# A nanobody against a helical face of ArsR

The site on regulatory protein ArsR from Bacteroidota posed a mixed chemical problem: its helices present leucine, isoleucine and valine side chains among aspartates and basic residues. A binder had to cover the greasy surface without stranding the nearby charges away from water.

Target sequence, possibly a single domain: MRNTKVGINPEKLEAASELLRALAHPLRLQIIDFIDQSDAINVNKIYNTLKLEQSITSQHLRVLRTTDLVSTERDGKFIHYRVDYDKIDQTVKAIRNFLKK

Starting nanobody: QVQLQESGGGLVQAGGSLRLSCAASGTISSFRAVGWYRQAPGKERELVAGILGNGFTSYADSVKGRFTISRDNAKNTVYLQMNSLKPEDTAVYYCAVYRSLLSFLFGEYAYWGQGTQVTVSS

Backbone model:
Amino acid sequence: MRNTKVGINPEKLEAASELLRALAHPLRLQIIDFIDQSDAINVNKIYNTLKLEQSITSQHLRVLRTTDLVSTERDGKFIHYRVDYDKIDQTVKAIRNFLKK
Amino acid sequence: QVQLQESGGGLVQAGGSLRLSCAASGTISSFRAVGWYRQAPGKERELVAGILGNGFTSYADSVKGRFTISRDNAKNTVYLQMNSLKPEDTAVYYCAVYRSLLSFLFGEYAYWGQGTQVTVSS
């Protein structure tokens, strides 16, 4: 049986890897869930409610934002975070298909 | 405890329409995700439509443009409007609700209905 060369788009492969890394952290998953329940929320509310250090929370939010799992909206001094449901939907489809759920 | 009851299934000719309902005994607005699943004989259960967060809707590619999911919090009910039905849509349809986005993401801890049969004849 001859192996057929499969063209893999390197940019898509890197983006998929970064998305998987972003989701492979329990604390980031908890942050996503909390933002969803709160609709739109600033970082102070996130780390105070989840009992996290501010610097750790900001680092995790940066990862979530750069992978488009959350989006931001600046209102003066404050940044509000919101779940990107289109990105979550794509992720759910990929995970569920892999886990056959 | 949440109890779900599906209704609206039945036999319909190809090209026809059905509207499925899922009535909940608890407050359905407290759930962060609601999904309609289907399972044909000998096949795995699959998600066909979902409502996430504050109203984002999602569909499997096989039903996109034909099915519409909606919720009516006042009636504590979720609907699946199925138009342009095909024989391939024949299955038992289940509604499921999730208390969190994480539960929905991993497909865990859903509250399930009993299912309603949809049969599409050619």
């Amino acid at each position: 049986m001859r192996n057929t060369k499969v063209g893999i788009n390197p940019e898509k492969l890197e983006a998929a890897s970064e998305l998987l890394r972003a989701l492979a952290h329990p604390l980031r998953l908890q942050i996503i869930d909390f933002i969803d329940q709160s609709d739109a929320i600033n970082v102070n509310k996130i780390y105070n409610t989840l009992k996290l250090e501010q610097s750790i929370t900001s680092q995790h939010l940066r990862v979530l934002r750069t992978t488009d799992l959350v989006s931001t909206e600046r209102d003066g001094k404050f940044i509000h975070y919101r779940v990107d449901y289109d990105k979550i939907d794509q992720t759910v489809k990929a995970i569920r298909n892999f886990l056959k759920k | 405890q949440v109890q779900l009851q599906e209704s609206g299934g039945g036999l319909v000719q190809a090209g026809g329409s059905l509207r499925l309902s899922c009535a909940a005994s608890g407050t359905i607005s407290s759930f962060r995700a609601v999904g309609w699943y289907r399972q044909a004989p000998g096949k795995e259960r699959e998600l066909v439509a979902g409502i996430l967060g504050n109203g984002f809707t999602s569909y499997a590619d096989s039903v996109k443009g034909r099915f519409t999911i909606s919720r009516d919090n006042a009636k504590n009910t979720v609907y699946l409007q199925m138009n342009s039905l095909k024989p391939e849509d024949t299955a038992v349809y289940y509604c499921a609700v999730y208390r969190s986005l994480l539960s929905f993401l991993f497909g865990e801890y859903a509250y399930w209905g009993q299912g309603t049969q949809v049969t599409v004849s050619s």

Numbering runs sequentially along each chain, without an antibody scheme. All structures and effects on binding were computed, and none was measured.

At the start, the binder's CDR3 laid L101, L102, F104, L105 and F106 across the target's helices. In CDR1, R32 paired with target D36, and in CDR2, F56 rested against target Y85, D86 and D89. Each step applied replacements to the incumbent, the best design up to then, and was compared with it.

## The CDR3 hydrophobes and neighboring loops

The first step, G53I with F104D and L105V, gave a variant predicted to bind far more weakly, and it had no reliable pose. Binder F104 had covered target V92, while L105 had met target T91, V92 and I95. A carboxylate and a shorter branch plausibly suited that nonpolar patch poorly, though bulk at binder position 53 may also have mattered.

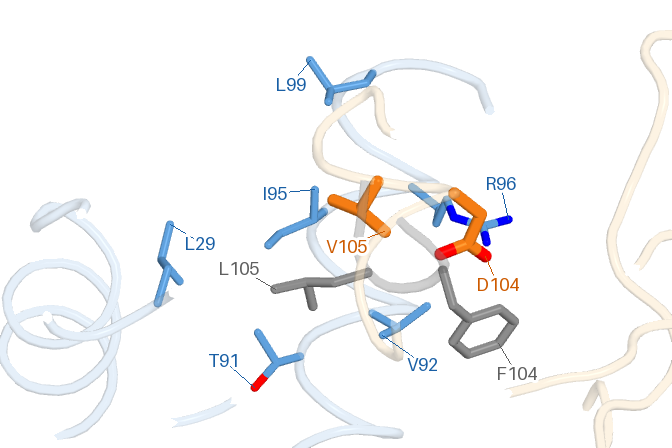
L105V and F104D are overlaid on the earlier pose near target V92, I95 and R96, with old side chains gray, new ones orange and target residues blue. Only one of the repeated predictions is pictured each time, with dashes for its possible hydrogen bonds; the text goes by what most predictions agree on, which may be fewer bonds.

R32H, N54V and L105W were expected to weaken binding. The tryptophan reached further, adding target L23, L29, I32 and I88. However, histidine kept a hydrogen bond to target D36 without the salt bridge, and valine could not keep the hydrogen bond to target D39. The polar losses may have outweighed the wider coverage, or the indole may have fitted poorly.

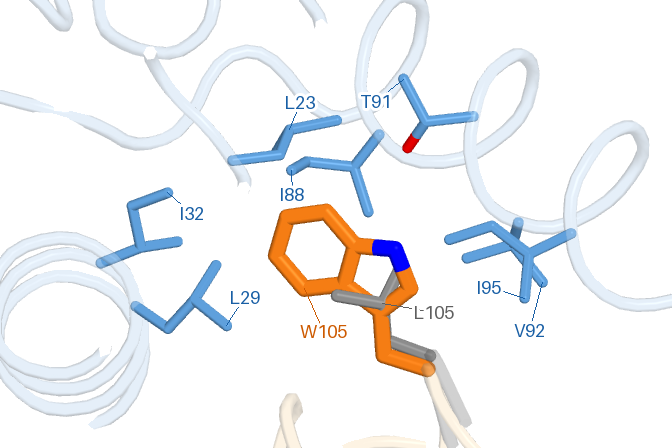
L105W is shown with target L23, L29, I32, I88, V92 and I95.

With F56M, Y98A and L101Y, predicted binding appeared greatly diminished. No dependable pose emerged. Binder F56 and L101 had both leaned on target Y85, so that shared contact may have suffered; binder Y98 had only grazed target R96.

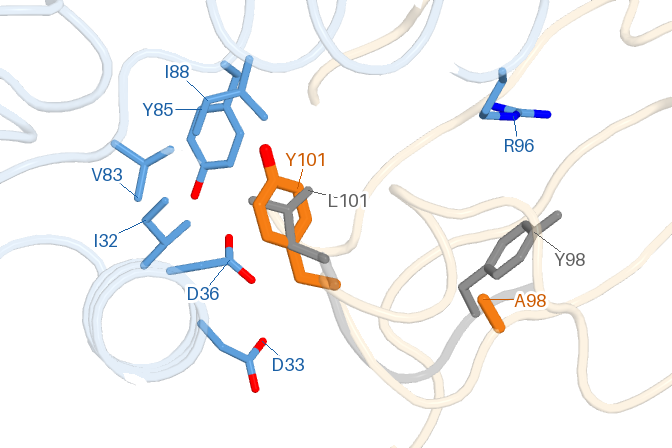
L101Y and Y98A are shown with target D36, Y85, I88 and R96.

Modeling suggested that N54D, Y59R and L105V cost much of the affinity, again leaving the placement uncertain. The new aspartate risked repelling target D39, formerly a hydrogen-bond partner, and the arginine introduced positive charge where the binder's backbone had bonded to target K93. L105V had now appeared in two poor variants, but never alone.

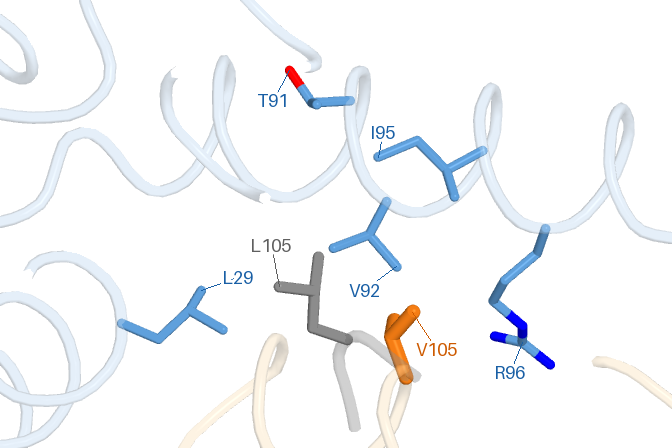
L105V is shown with target T91, V92 and I95.

## The rim around target D33, D36 and Y85

The next step tried S100L and Y109N; binding rose, per the model, and the variant became the incumbent. Serine had scarcely reached target D33, whereas leucine lay against it. Binder R32 also gained contact with target Q37, and L105 with target I88. Position 109 made no persistent contact either way, so added surface at 100 was the likelier, though unproven, explanation.

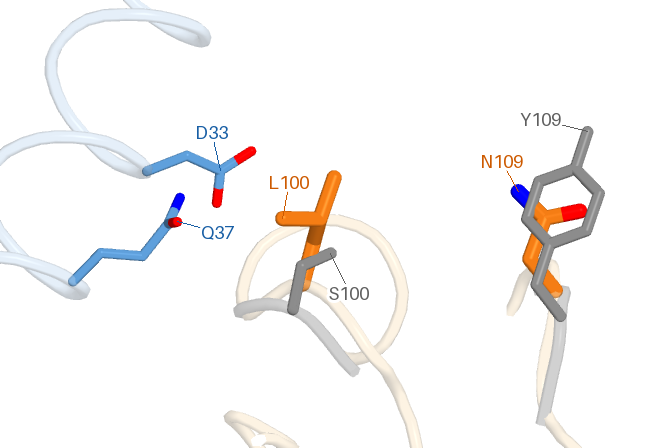
S100L and Y109N are shown with target D33 and Q37.

G53A, F56K and L101F amounted to a large predicted setback. Lysine formed a salt bridge with target D86, phenylalanine kept the leucine's partners, and alanine made no lasting contact. Yet the pose shifted, and binder Y37, S58 and Y59 lost hydrogen bonds to target R96, D89 and K93, respectively. These contacts did not single out a cause.

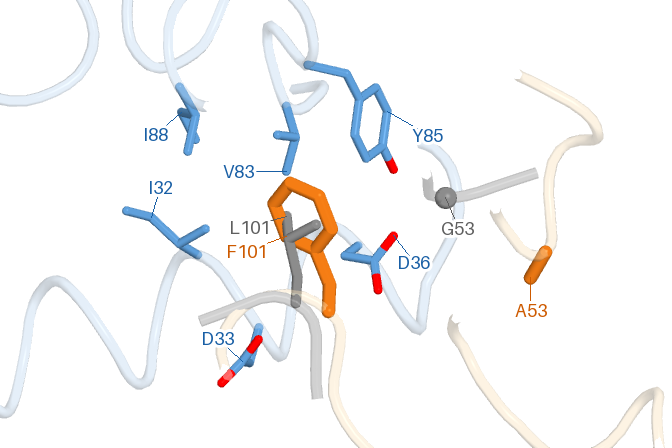
L101F and G53A are shown with target D36, Y85 and I88.

The variant carrying R32L, F56M and F104V was predicted to bind far more weakly and could not be placed with confidence. Leucine could supply neither the charge nor the hydrogen bond that binder R32 had offered target D36. The aromatic rings against target Y85 and V92 disappeared at the same time.

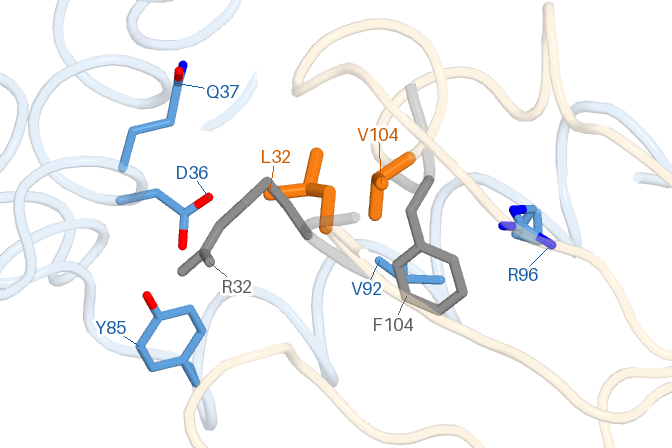
R32L and F104V are overlaid on the earlier pose near target D36, Q37, V92 and R96.

G53K and F104S were expected to weaken binding sharply. Neither new residue engaged the target consistently, and the old contacts of binder F104 with target V92 and R96 vanished. Binder L101 also let go of target I88, and L105 of target T91 and I95, suggesting that the ring might have supported the surrounding loop.

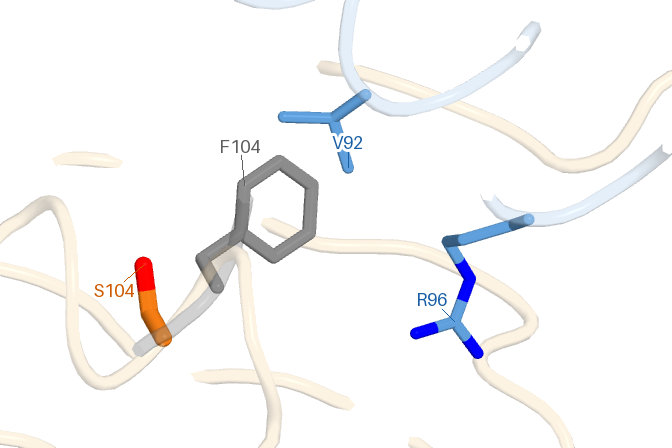
F104S is shown with target V92 and R96.

In the presence of R32S and E108D, modeled binding fell steeply, and no trustworthy pose remained. Both replacements shortened salt-bridging side chains. Serine removed the charge facing target D36, while aspartate kept its charge but perhaps could not reach target K101.

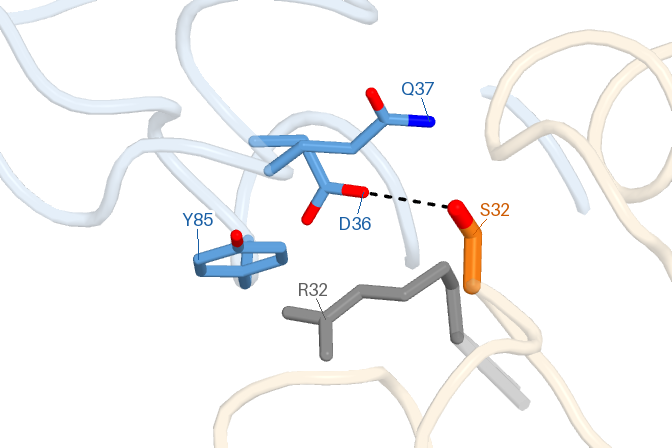
R32S is shown with target D36, Q37 and Y85.

## The target helix from D86 to R96

Modeling suggested that the binder gained affinity with I28L and F106W, and this variant became the incumbent. Binder position 28 stayed clear of the interface. Phenylalanine at 106 had touched target L29 and I95; tryptophan instead covered target V92, I95 and R96, a plausible use of its broader ring. Binder L105 gained a backbone hydrogen bond to target R96, although binder Y37 lost its bond to that arginine.

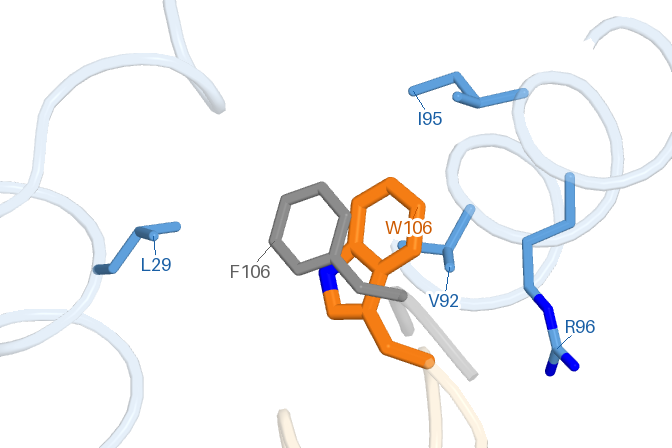
F106W is shown with target L29, V92, I95 and R96.

V34A, G53A and F56K came next; predicted binding rose, making this the incumbent. Neither alanine held a target contact. Lysine gave up the ring's contact with target D89 but stayed against target Y85 and formed a salt bridge with target D86, as suits a long chain with a charged tip. Binder L102 gained target I88, while S58 and Y59 lost their hydrogen bonds.

G53A and F56K had fared badly alongside L101F. That contrast cast suspicion on L101F, although V34A and the changed background could also explain it.

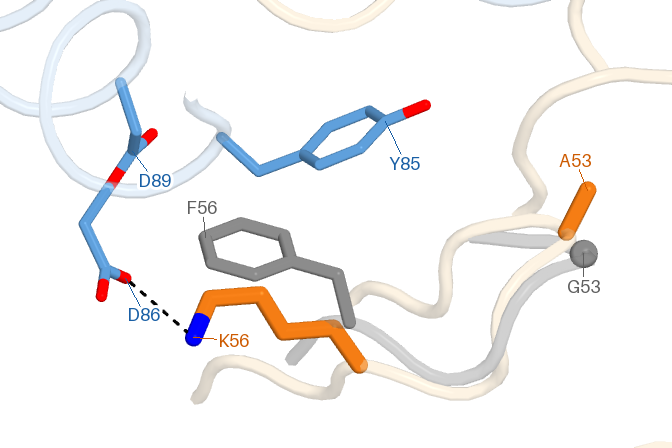
F56K and G53A are shown with target Y85, D86 and D89.

## The target surface around L29, I32 and I88

L101F with L102D was a major predicted setback, with no credible pose. Binder L102 had nestled among target L29, I32, D33 and I88. Aspartate there would have brought a charge onto nonpolar surface beside another acid, while L101F altered the contact with target D36 and Y85.

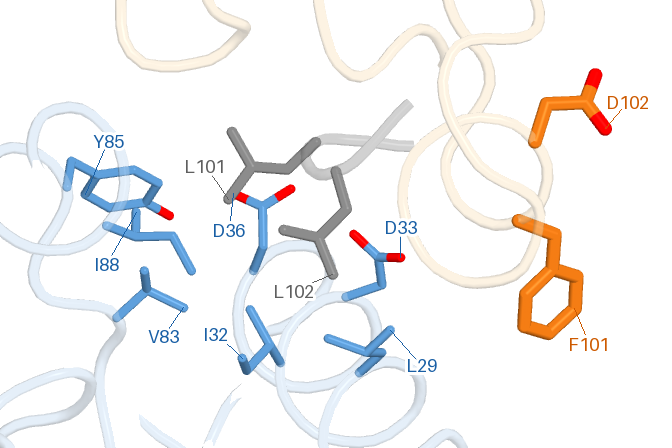
L101F and L102D are overlaid on the earlier pose near target L29, I32, D33, Y85 and I88.

The K56G, L101F and L102E variant was likewise predicted to bind far more weakly. It adopted a different pose, with the phenylalanine against target I32 and D33 and the glutamate only brushing target L29. Glycine forfeited the salt bridge to target D86, and both leucines' backbone hydrogen bonds to target D33 were gone. An acid at 102 again looked ill suited, though it was not isolated.

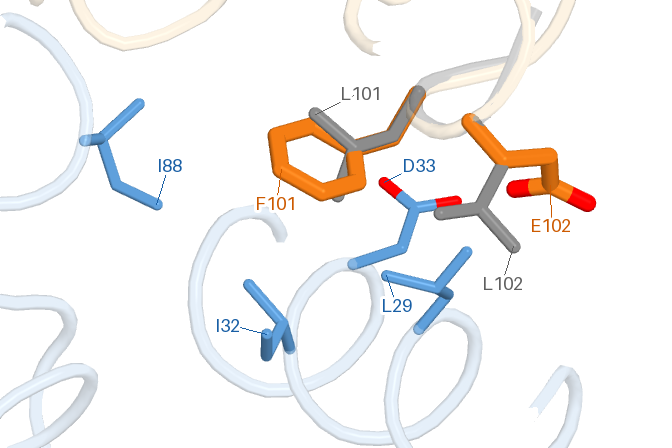
L101F and L102E are shown with target L29, I32, D33 and I88, with the old binder superposed on the new pose.

K56H and L105M were expected to reduce binding. Histidine touched target Y85 and D86 without a salt bridge. Methionine retained target I88 and V92, but lost target D89 and the backbone bond to target R96. The pose shifted, restoring hydrogen bonds from binder Y37 and S58 but loosening contacts at L100, L101 and L102, apparently a poor trade.

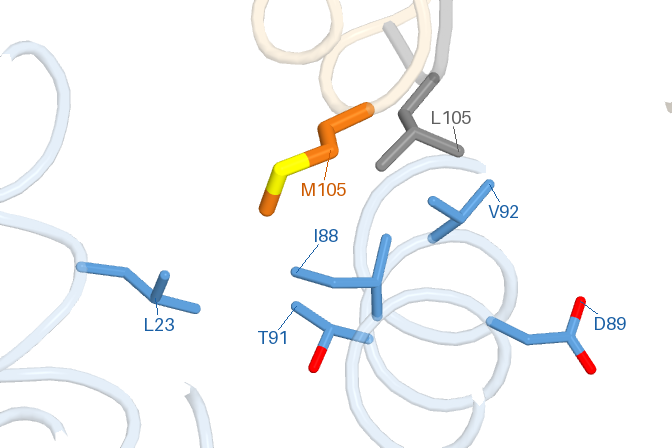
L105M is shown with target I88, D89 and V92.

With L52V, L100K and L101K, computed binding appeared much diminished and the pose was unresolved. Lysines might have seemed natural partners for target D33 and D36, but the leucines had probably contributed through close nonpolar contact. Valine also shortened the side chain that binder position 52 had placed against target Y85.

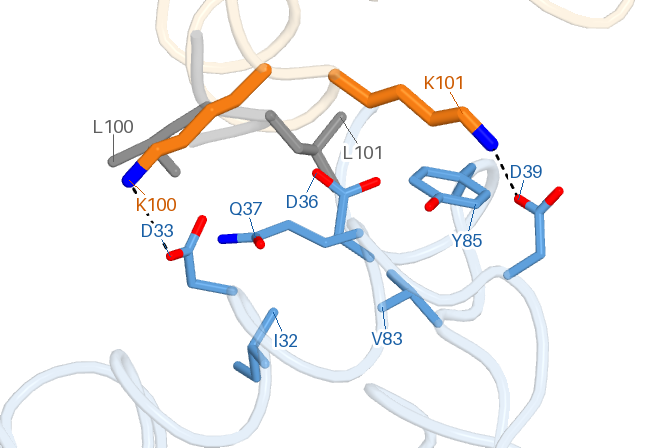
L101K and L100K are shown with target D33, D36 and Y85.

Modeling suggested a large loss of affinity upon W106E and G107W, with no secure placement. Glutamate could in principle pair with target R96, but could not cover target V92 and I95 as the indole had. Tryptophan at 107 may also have strained a loop that previously had glycine there.

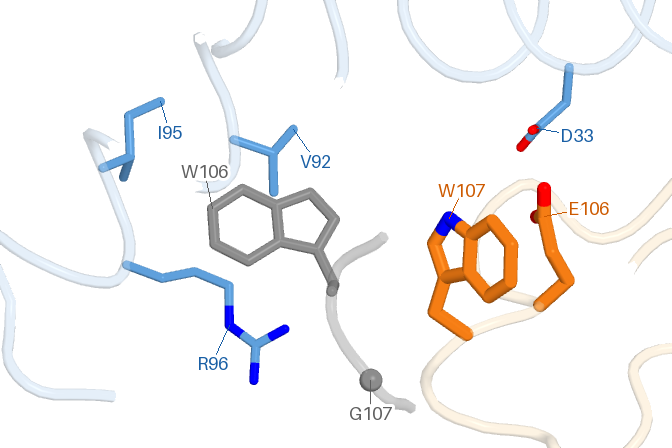
W106E and G107W are overlaid on the earlier pose near target V92, I95 and R96.

## What the target asks of a binder

The best design carried I28L, V34A, G53A, F56K, S100L, F106W and Y109N. It was predicted to bind far better than the start, through a confidently modeled interface.

Final nanobody: QVQLQESGGGLVQAGGSLRLSCAASGTLSSFRAAGWYRQAPGKERELVAGILANGKTSYADSVKGRFTISRDNAKNTVYLQMNSLKPEDTAVYYCAVYRLLLSFLWGENAYWGQGTQVTVSS

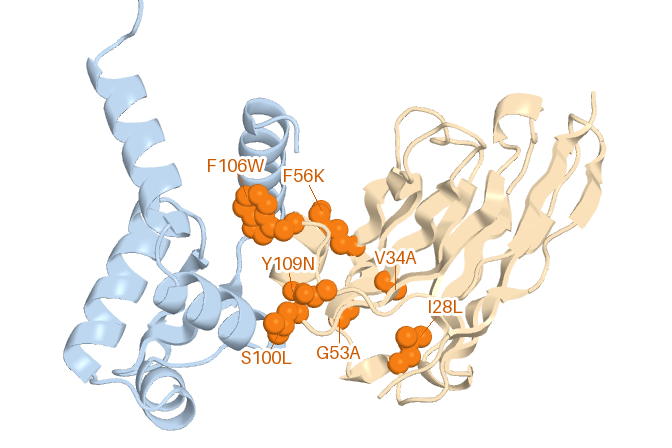
The final complex is shown with the target pale blue, the binder pale orange and side chains differing from the start as orange spheres.

Because replacements always came in groups, preferences at single positions remained inferences. The predictions favored a hydrophobic CDR3: L100 against target D33, L101 against target D36 and Y85, L102 among target L29, I32 and I88, L105 on target I88 and V92, and W106 across target V92, I95 and R96. Backbone hydrogen bonds to target D33 and R96 secured this loop. On the flank, the predictions favored binder L52 against target Y85 and long cationic side chains, R32 and K56, paired with target D36 and D86.

They argued against charges in the CDR3 hydrophobic positions, aromatic rings at binder position 101, and shortening or neutralizing binder R32. They also favored keeping binder L105, and F104 despite its absence from the final contacts, since every variant that replaced either fared worse.